# Edits to an antibody Fv against a Sphingomonas helix-turn-helix protein

The target was a helix-turn-helix domain-containing protein from Sphingomonas: MPDPITPEEFDALYIARVKALRQLRGMTAGQMSTLLGVPAERYRKYESRTPMPHALMEQFALITGVSVEFLLTGRRVAGKGPYPDVPGPHMIEQWRADRLANGGKSARKHD

The starting Fv, numbered sequentially along each chain, was: VH: EVQLVESGGGLVQPGGSLRLSCAASGFTFSDYSMVWVRQAPGKGLEWVAFISYDGSVKYYADTMKGRFTISRDNSKNTLYLQMNSLRAEDTAVYYCTRESPTTLMLDVWGQGTLVTVSS VL: DIQMTQSPSSLSASVGDRVTITCSASSSVYLFYWYQQKPGKSPKPWIYRATNLQSGVPSRFSGSGSGTDFTLTISSLQPEDFATYYCQHITIGSETFGQGTKVEIK

Backbone model:
């Protein structure tokens, strides 16, 4: 059994998942920020360093076509799929290995 | 003058192929996601395919998967739809449409090109 | 794979009548739109995100609803409103139109 996901790891996966879901929708960060009604600069932080606040989750989930539970947790439940190919707990061992190899840094993709 | 002009429609036999083109003008084509929508005679609108502004993301309606391919050439301001293994139920006017980047509405429509699939 | 069902399929009304068209989704949607299409013409954008009138749309049109049930209302029908109206939703990998509502002027 892998070690439990820490709060910091939960947030890091959630932040990465928000970005991946927007990308799968084929949107720029600016387009998503407009639809959510938040300034673009603030939205970009939700994809890099700050967990998107719970108050935006229902709207984001509807725009991207996932449940709020999946958006929040990334958990894939047997018989409940299909799920989009985005970061989640199923990747935790690879995620940990990649962060260790990169000195804890995460890559940032330009949009 | 924002414009979308479709071409390449015509009469084709079942099992045949056609390539539709859509020429865009009056706007920066590479800033916009694009969609194909079709309408069979006397029927409603049906989504066919989506392509993101940079071509990196593509989606298809289930009935078109494996038979149709959406593509774009941003250097030529042109959207394409390659249609293979055509069936009678593919007979329709095919519209090229532009997705608004701020509302996601299909805000510009071409006049359509008719594809007729008949023996 | 969200189903969009419009009601009615067609209607006839007199100039000045209040007309209501509904669209029901099989599950909750957020990106919801209305289009107007006149015979022989391409559809026109009409209402975006359920309630916002596209530029140039007369104020007698309004949109309402959220979740699964959406309504397009024409407060006082005019002859130029003869058209078929389509609802649409969008999500990742899926876009669906309703089957349309044809509005005829008596």
């Amino acid at each position: 059994m892998p070690d439990p996901i820490t709060p910091e790891e939960f947030d890091a996966l959630y932040i990465a998942r928000v970005k991946a879901l927007r990308q799968l929708r084929g949107m720029t960060a600016g387009q998503m920020s407009t639809l959510l009604g938040v300034p673009a600069e603030r939205y970009r932080k939700y994809e890099s360093r700050t967990p998107m606040p719970h108050a935006l989750m229902e709207q984001f989930a509807l725009i991207t076509g996932v449940s709020v539970e999946f958006l929040l947790t990334g958990r894939r439940v047997a018989g409940k799929g299909p799920y989009p190919d985005v970061p989640g707990p199923h990747m935790i061992e690879q995620w940990r290995a990649d962060r260790l190899a990169n000195g804890g840094k995460s890559a940032r993709k330009h949009d | 003058e924002v414009q979308l002009v479709e071409s390449g429609g015509g009469l084709v036999q079942p099992g045949g192929s056609l390539r539709l083109s859509c020429a865009a003008s009056g706007f920066t084509f590479s800033d916009y996601s694009m969609v194909w929508v079709r309408q069979a005679p006397g029927k409603g609108l049906e989504w066919v395919a989506f392509i993101s502004y940079d071509g990196s993301v593509k989606y298809y309606a289930d009935t078109m998967k494996g038979r149709f391919t959406i593509s774009r050439d941003n250097s030529k301001n042109t959207l394409y739809l390659q249609m293979n293994s055509l069936r009678a139920e593919d007979t329709a006017v095919y519209y090229c449409t532009r997705e608004s980047p701020t509302t996601l509405m299909l805000d510009v429509w071409g006049q359509g090109t008719l594809v007729t699939v008949s023996s | 794979d969200i189903q969009m069902t419009q009601s009615p399929s067609s209607l006839s009304a007199s100039v000045g009548d209040r007309v209501t068209i509904t669209c029901s989704a099989s599950s909750s949607v957020y990106l919801f739109y209305w289009y107007q299409q006149k015979p022989g013409k391409s559809p026109k954008p009409w209402i975006y995100r359920a309630t916002n009138l596209q530029s140039g749309v007369p104020s007698r049109f309004s949109g309402s609803g959220s979740g699964t049930d959406f309504t397009l209302t024409i407060s006082s029908l005019q002859p130029e409103d003869f058209a078929t109206y389509y609802c649409q939703h969008i999500t990742i990998g899926s876009e669906t139109f309703g089957q349309g509502t044809k509005v005829e002027i008596k």

All structures were predicted, and the binding outcomes were computed from their interfaces rather than measured.

Round 1. The predicted effect of heavy V57Q, heavy P101D and light I92F on binding was a large reduction from the reference, the best design so far and initially the starting Fv. Heavy V57 had rested on target G26, heavy P101 on target Q31, and light I92 among target L21, L24, R25 and T64. The variant could not be placed reliably, so its contacts were unknown. A rigid ring may have fitted poorly where isoleucine had sat, but no edit could be blamed individually.

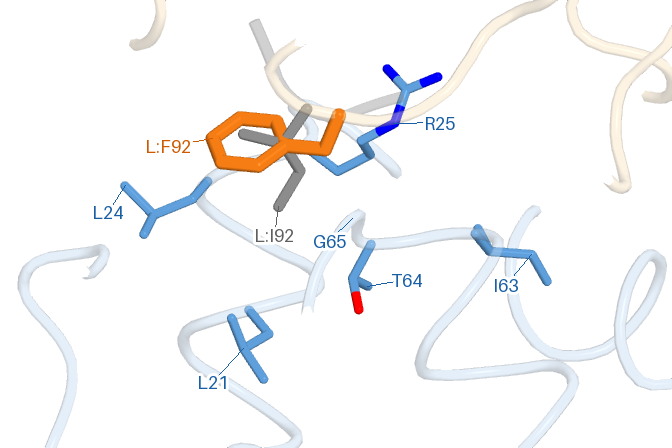
Light I92F beside target L21, L24, R25 and T64, with the old side chain gray, the new one orange and target residues blue. The close-ups each come from a single predicted structure, whose polar contacts are dashed; some don't hold up in repeat predictions, and the text doesn't count them.

Round 2. Heavy F50L and Y53R were evaluated, and the result was predicted to bind far more loosely than the reference. In CDR-H2, F50 had grazed target R25 and Y53 had lain against target T28. No dependable pose emerged. Losing the aromatic surfaces, or adding positive charge to a loop near target R25, could have been responsible.

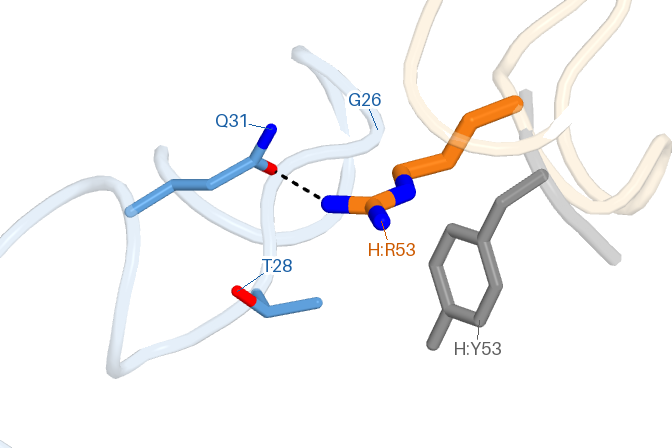
Heavy Y53R with target G26, T28 and Q31.

Round 3. For the heavy S33F variant, binding was expected to be much weaker than that of the reference. This CDR-H1 serine had only brushed target G26, yet replacing it was enough to leave the binding mode uncertain. The likely explanation was a lack of room for a phenyl ring so close to the target backbone.

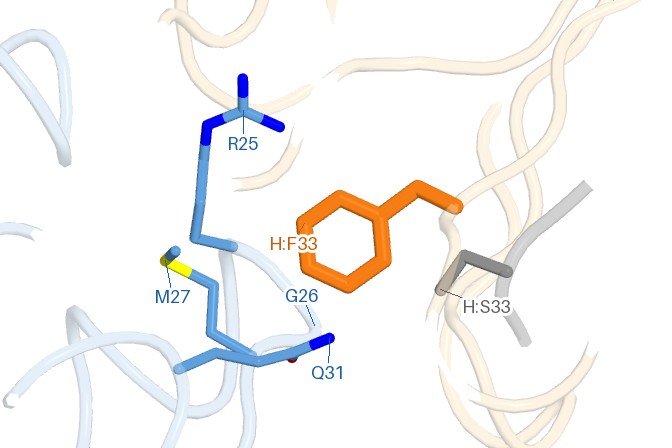
Heavy S33F near target R25, G26, M27 and Q31.

Round 4. The modeling suggested that heavy L104M with light Y30H and I92F loosened binding relative to the reference. Heavy L104 had met the nonpolar side chains of target M27 and L35, while light Y30 had hydrogen-bonded to target Q59 and lain along Q59, L62 and I63. With light I92 also replaced, every edit altered an established contact, and the new complex was too uncertain to show which mattered.

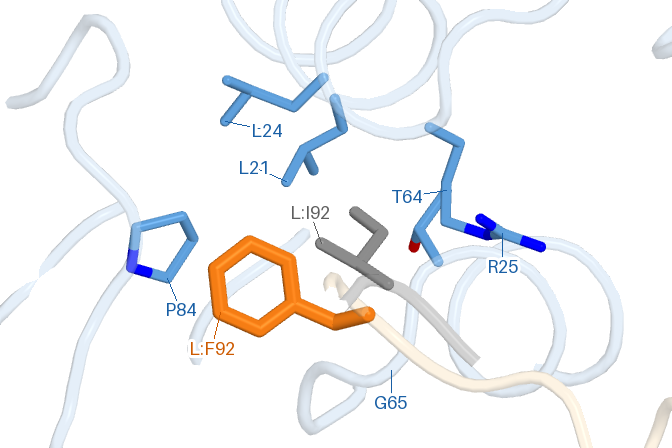
Light I92F with target L21, L24, R25, T64 and P84.

Round 5. Judged against the reference, the computed effect of light L31Y, I90E and T91M was a large loss of binding. Light L31 had leaned on target I63, light I90 had skimmed target R25, and light T91 had hydrogen-bonded to the backbone of target G65. Glutamate might in principle pair with that arginine, but there was no trustworthy pose in which to check. Crowding by the larger tyrosine and methionine was one possible cause.

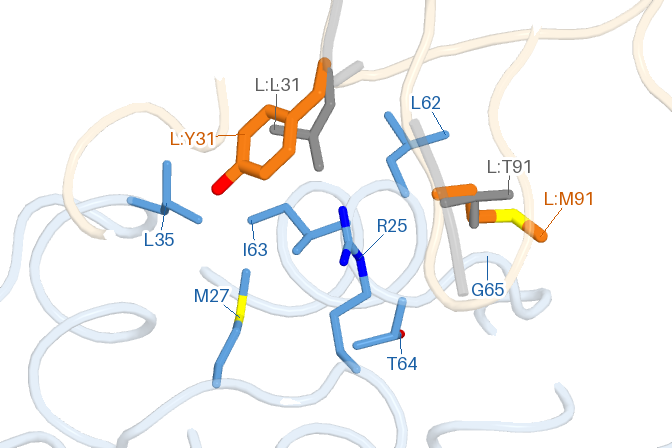
Light L31Y and T91M laid onto the earlier design's pose, near target L35, L62, I63, T64 and G65.

Round 6. The edits under evaluation were heavy D31K and light I90T, which gave a tighter predicted binder than the reference. Where light I90 had scarcely reached target R25, threonine formed a hydrogen bond to it, and heavy P101 gained a backbone hydrogen bond to target Q31. Heavy position 31 made no persistent contact before or after. A small hydroxyl-bearing side chain plausibly suited the arginine better than a hydrocarbon, although the charge reversal in the heavy chain could also have contributed. Both edits were carried forward.

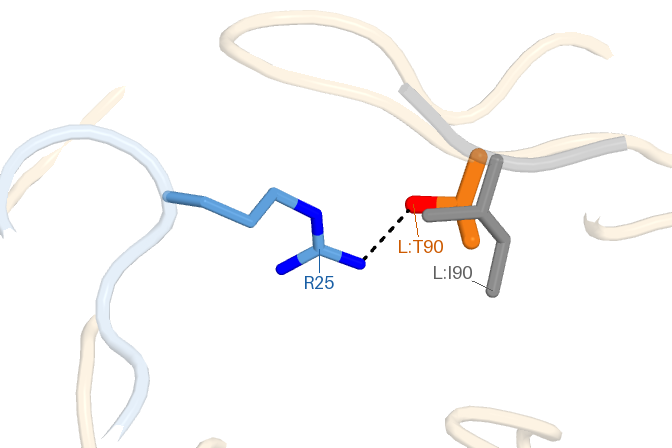
Light I90T beside target R25.

Round 7. With light Y30K, T90I and E95N, binding was expected to be weaker than in the new reference. Light K30 lay against target L62, G65 and V66 but lacked the tyrosine's hydrogen bond to target Q59. The reversion at light 90 removed the hydrogen bond to target R25, and light N95 lost the glutamate's marginal contact with it. Contacts also shifted elsewhere, with heavy K31 replacing heavy P101 as the backbone partner of target Q31. Poorer polar pairing offered a reasonable explanation, though the edits were not separated.

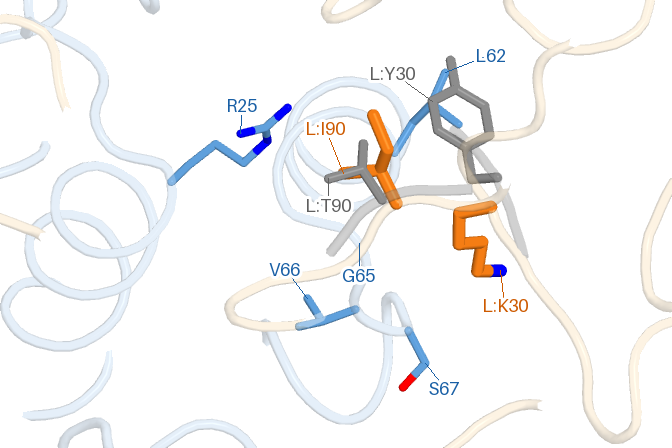
Light Y30K and T90I with target R25, L62, G65 and V66, the old binder laid onto the new pose.

Round 8. The modeled complex suggested that light L31I weakened binding compared with the reference. Both isomers rested on target I63, so the contacts did not explain the difference. Branching closer to the backbone may have been less comfortable at this point in CDR-L1.

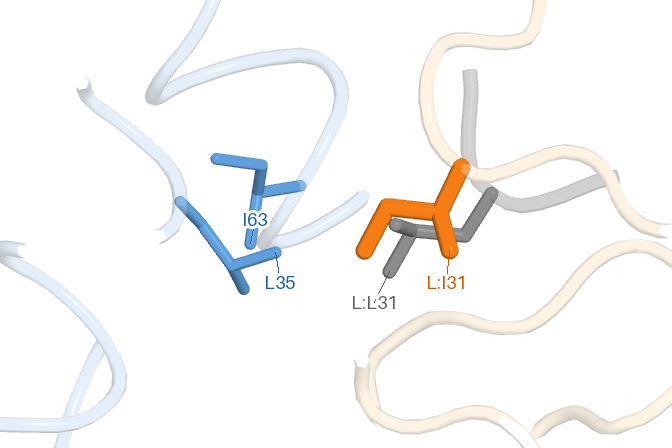
Light L31I next to target L35 and I63.

Round 9. The predicted effect of light T91S on binding, judged against the reference, was an improvement. The threonine had hydrogen-bonded to the backbone of target I63, T64 and G65, whereas serine made only glancing contact there. However, light I92 gained a backbone-to-backbone hydrogen bond with target T64 and light L31 reached target L35, while light Y30 stopped packing against target Q59. Removing a methyl group may have let CDR-L3 settle so that its neighbors fitted better, outweighing the direct bonds lost. The edit was retained.

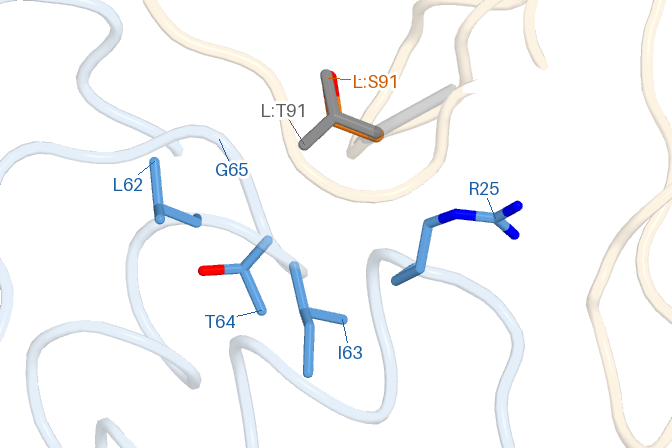
Light T91S with target R25, I63, T64 and G65.

Round 10. Heavy Y53S was evaluated alone, and the resulting Fv was a looser predicted binder than the reference. The tyrosine had covered target T28, but serine found no lasting partner. Heavy V57 also left target L24, and light E95 lost a salt bridge with target R25. The ring's packing appeared to have been given up without compensation.

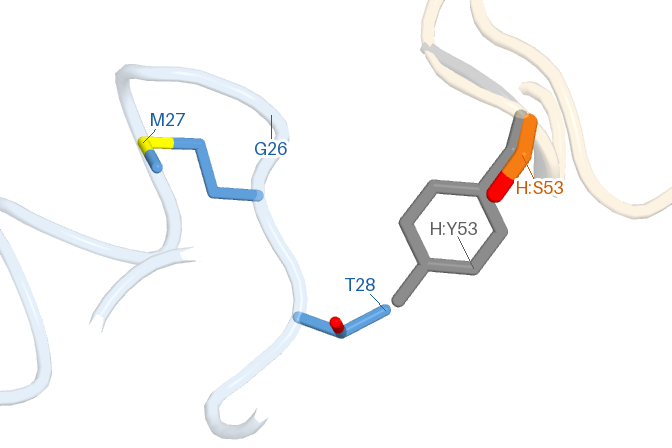
Heavy Y53S near target G26, M27 and T28.

Round 11. For the variant combining heavy Y53S, S56K and P101D, binding was expected to be stronger than that of the reference. The pose shifted, and heavy S53 now hydrogen-bonded to target Q31. Heavy D101 gave up the proline's backbone bond to Q31 and merely grazed target L35, while heavy position 56 remained without a stable contact. The backbone of heavy K31 also bonded to target Q31, and heavy S52 and V57 settled on target G26, the valine leaving target L24. Light Y30 lost its bond to target Q59 and its packing on L62. Since Y53S alone had been unfavorable, the serine's value probably depended on one or both accompanying edits and the altered pose. All three were carried forward.

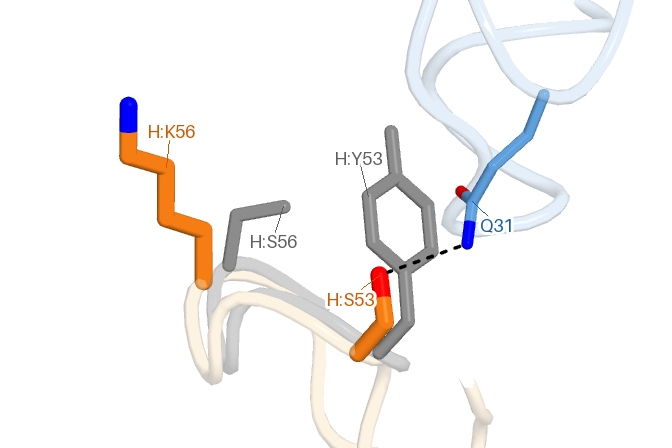
Heavy Y53S and S56K with target Q31, the old binder laid onto the new pose.

Round 12. The model indicated that heavy E99D and D101L with light I92F greatly loosened binding versus the updated reference. Heavy D99 kept the salt bridge to target R25, and heavy L101 remained peripheral. Light F92 retained target L24 and P84 and reached L21, T64 and V66, but no longer lay against R25. Although heavy F50 gained target G26, heavy L104 lost target M27 and light Y30 lost target G81 and P82. The larger ring may have won local contact at the expense of the wider fit. Every variant containing light I92F had fared worse, but none isolated it.

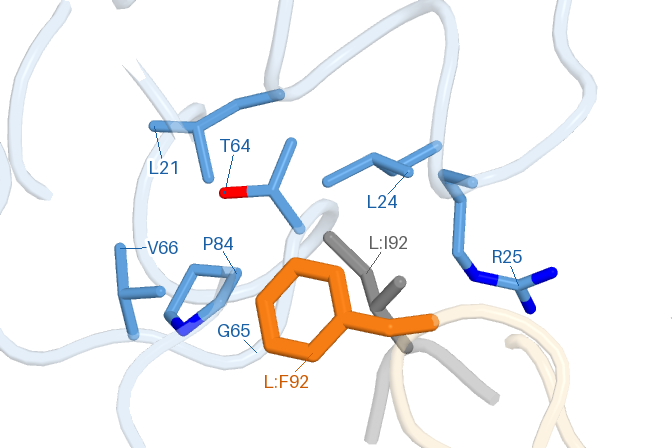
Light I92F among target L21, L24, R25, T64, V66 and P84.

Round 13. The computed effect of heavy S33T, heavy D54Y and light Y30N was a reduction in binding from the reference. Light Y30 had spread over target G65, V66, S67 and P82 and hydrogen-bonded to the backbone of target K80 and G81. Asparagine instead met target L62 and bonded to the V66 backbone. Heavy Y54 made fuller contact with target T28 than the aspartate had, and heavy T33 lost a faint contact with target G26. The shorter reach at light 30 may have outweighed the new packing.

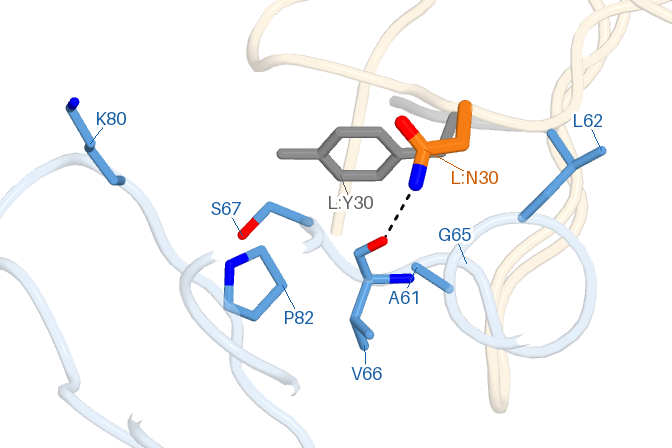
Light Y30N with target L62, G65, V66, S67, K80 and P82.

Round 14. Heavy F50Q and light R49T were examined together and yielded a far looser predicted binder than the reference. Heavy position 50 still only skimmed target R25, while light T49 lost the arginine's contact with target L62. The bond from heavy S53 to target Q31 disappeared, as did the hold of light Y30 on target G81 and P82. Threonine was probably too short to reach the target helix. Heavy F50, also replaced in round 2, may have supported the surrounding loops, though it was never edited alone.

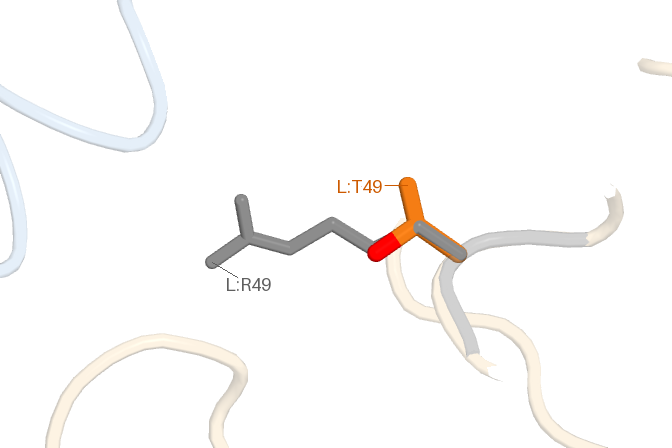
Light R49T, the old binder laid onto the new pose, with no target residue near enough to be drawn.

Round 15. With light S28N, L31F and R49Y, binding was expected to fall far below that of the reference. Light N28 lost the serine's hydrogen bond to the backbone of target G79. Light F31 kept target I63, but neither it nor light Y49 preserved contact with target L62. Heavy L104 again lost target M27, and light Y30 lost target G81 and P82. Aromatic bulk beside the target helix may have displaced the light chain.

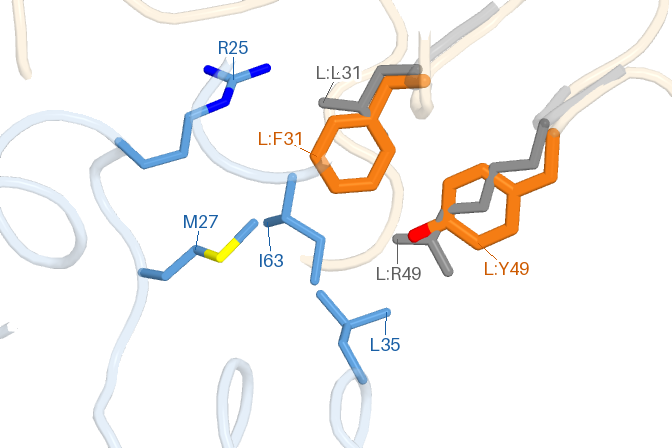
Light L31F and R49Y with target R25, M27, L35 and I63, the old binder laid onto the new pose.

The best design overall came from round 11 and carried heavy D31K, Y53S, S56K and P101D with light I90T and T91S. Its interface was modeled with confidence, and its predicted binding was far better than that of the starting Fv.

Its sequence was: VH: EVQLVESGGGLVQPGGSLRLSCAASGFTFSKYSMVWVRQAPGKGLEWVAFISSDGKVKYYADTMKGRFTISRDNSKNTLYLQMNSLRAEDTAVYYCTRESDTTLMLDVWGQGTLVTVSS VL: DIQMTQSPSSLSASVGDRVTITCSASSSVYLFYWYQQKPGKSPKPWIYRATNLQSGVPSRFSGSGSGTDFTLTISSLQPEDFATYYCQHTSIGSETFGQGTKVEIK

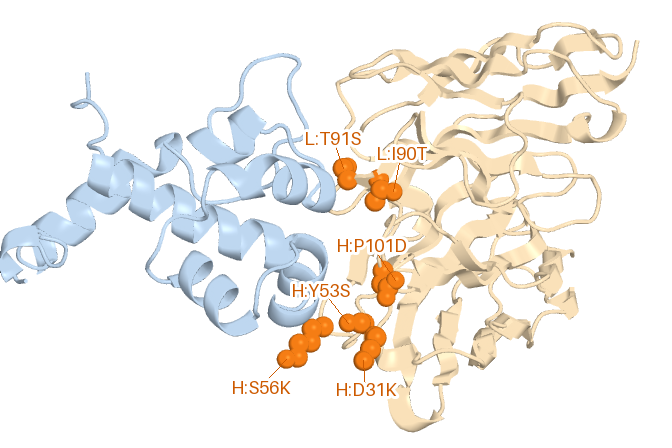
The whole final complex, with the target pale blue, the binder pale orange and side chains that differ from the start as orange spheres.

Along target L24 to Q31, the predictions favored compact residues at close approaches and polar partners for polar groups. Heavy S52 and V57 lay on target G26, heavy Y59 bonded to the backbone of target L24, and acidic heavy E99 paired with target R25. Heavy S53 and the heavy K31 backbone engaged target Q31, although that serine was favored only alongside heavy S56K and P101D. Small hydroxyl-bearing residues were preferred at light 90 and 91, even though neither was a principal contact in the final model.

For packing, the predictions favored aliphatic side chains: heavy L104 on target M27 and I63, light L31 on target L62 and I63, and light I92 on target L24, R25 and P84. They also favored the long light R49 against target L62, and light S28 and Y30 for reaching the backbone of the target loop from G79 to G81. The clearest edits to avoid, each tested alone, were a bulky ring at heavy 33 and isoleucine at light 31. On the less direct evidence of combined edits, the predictions also disfavored aromatics at light 31 and 92 and the replacement of heavy F50, light Y30 or light R49.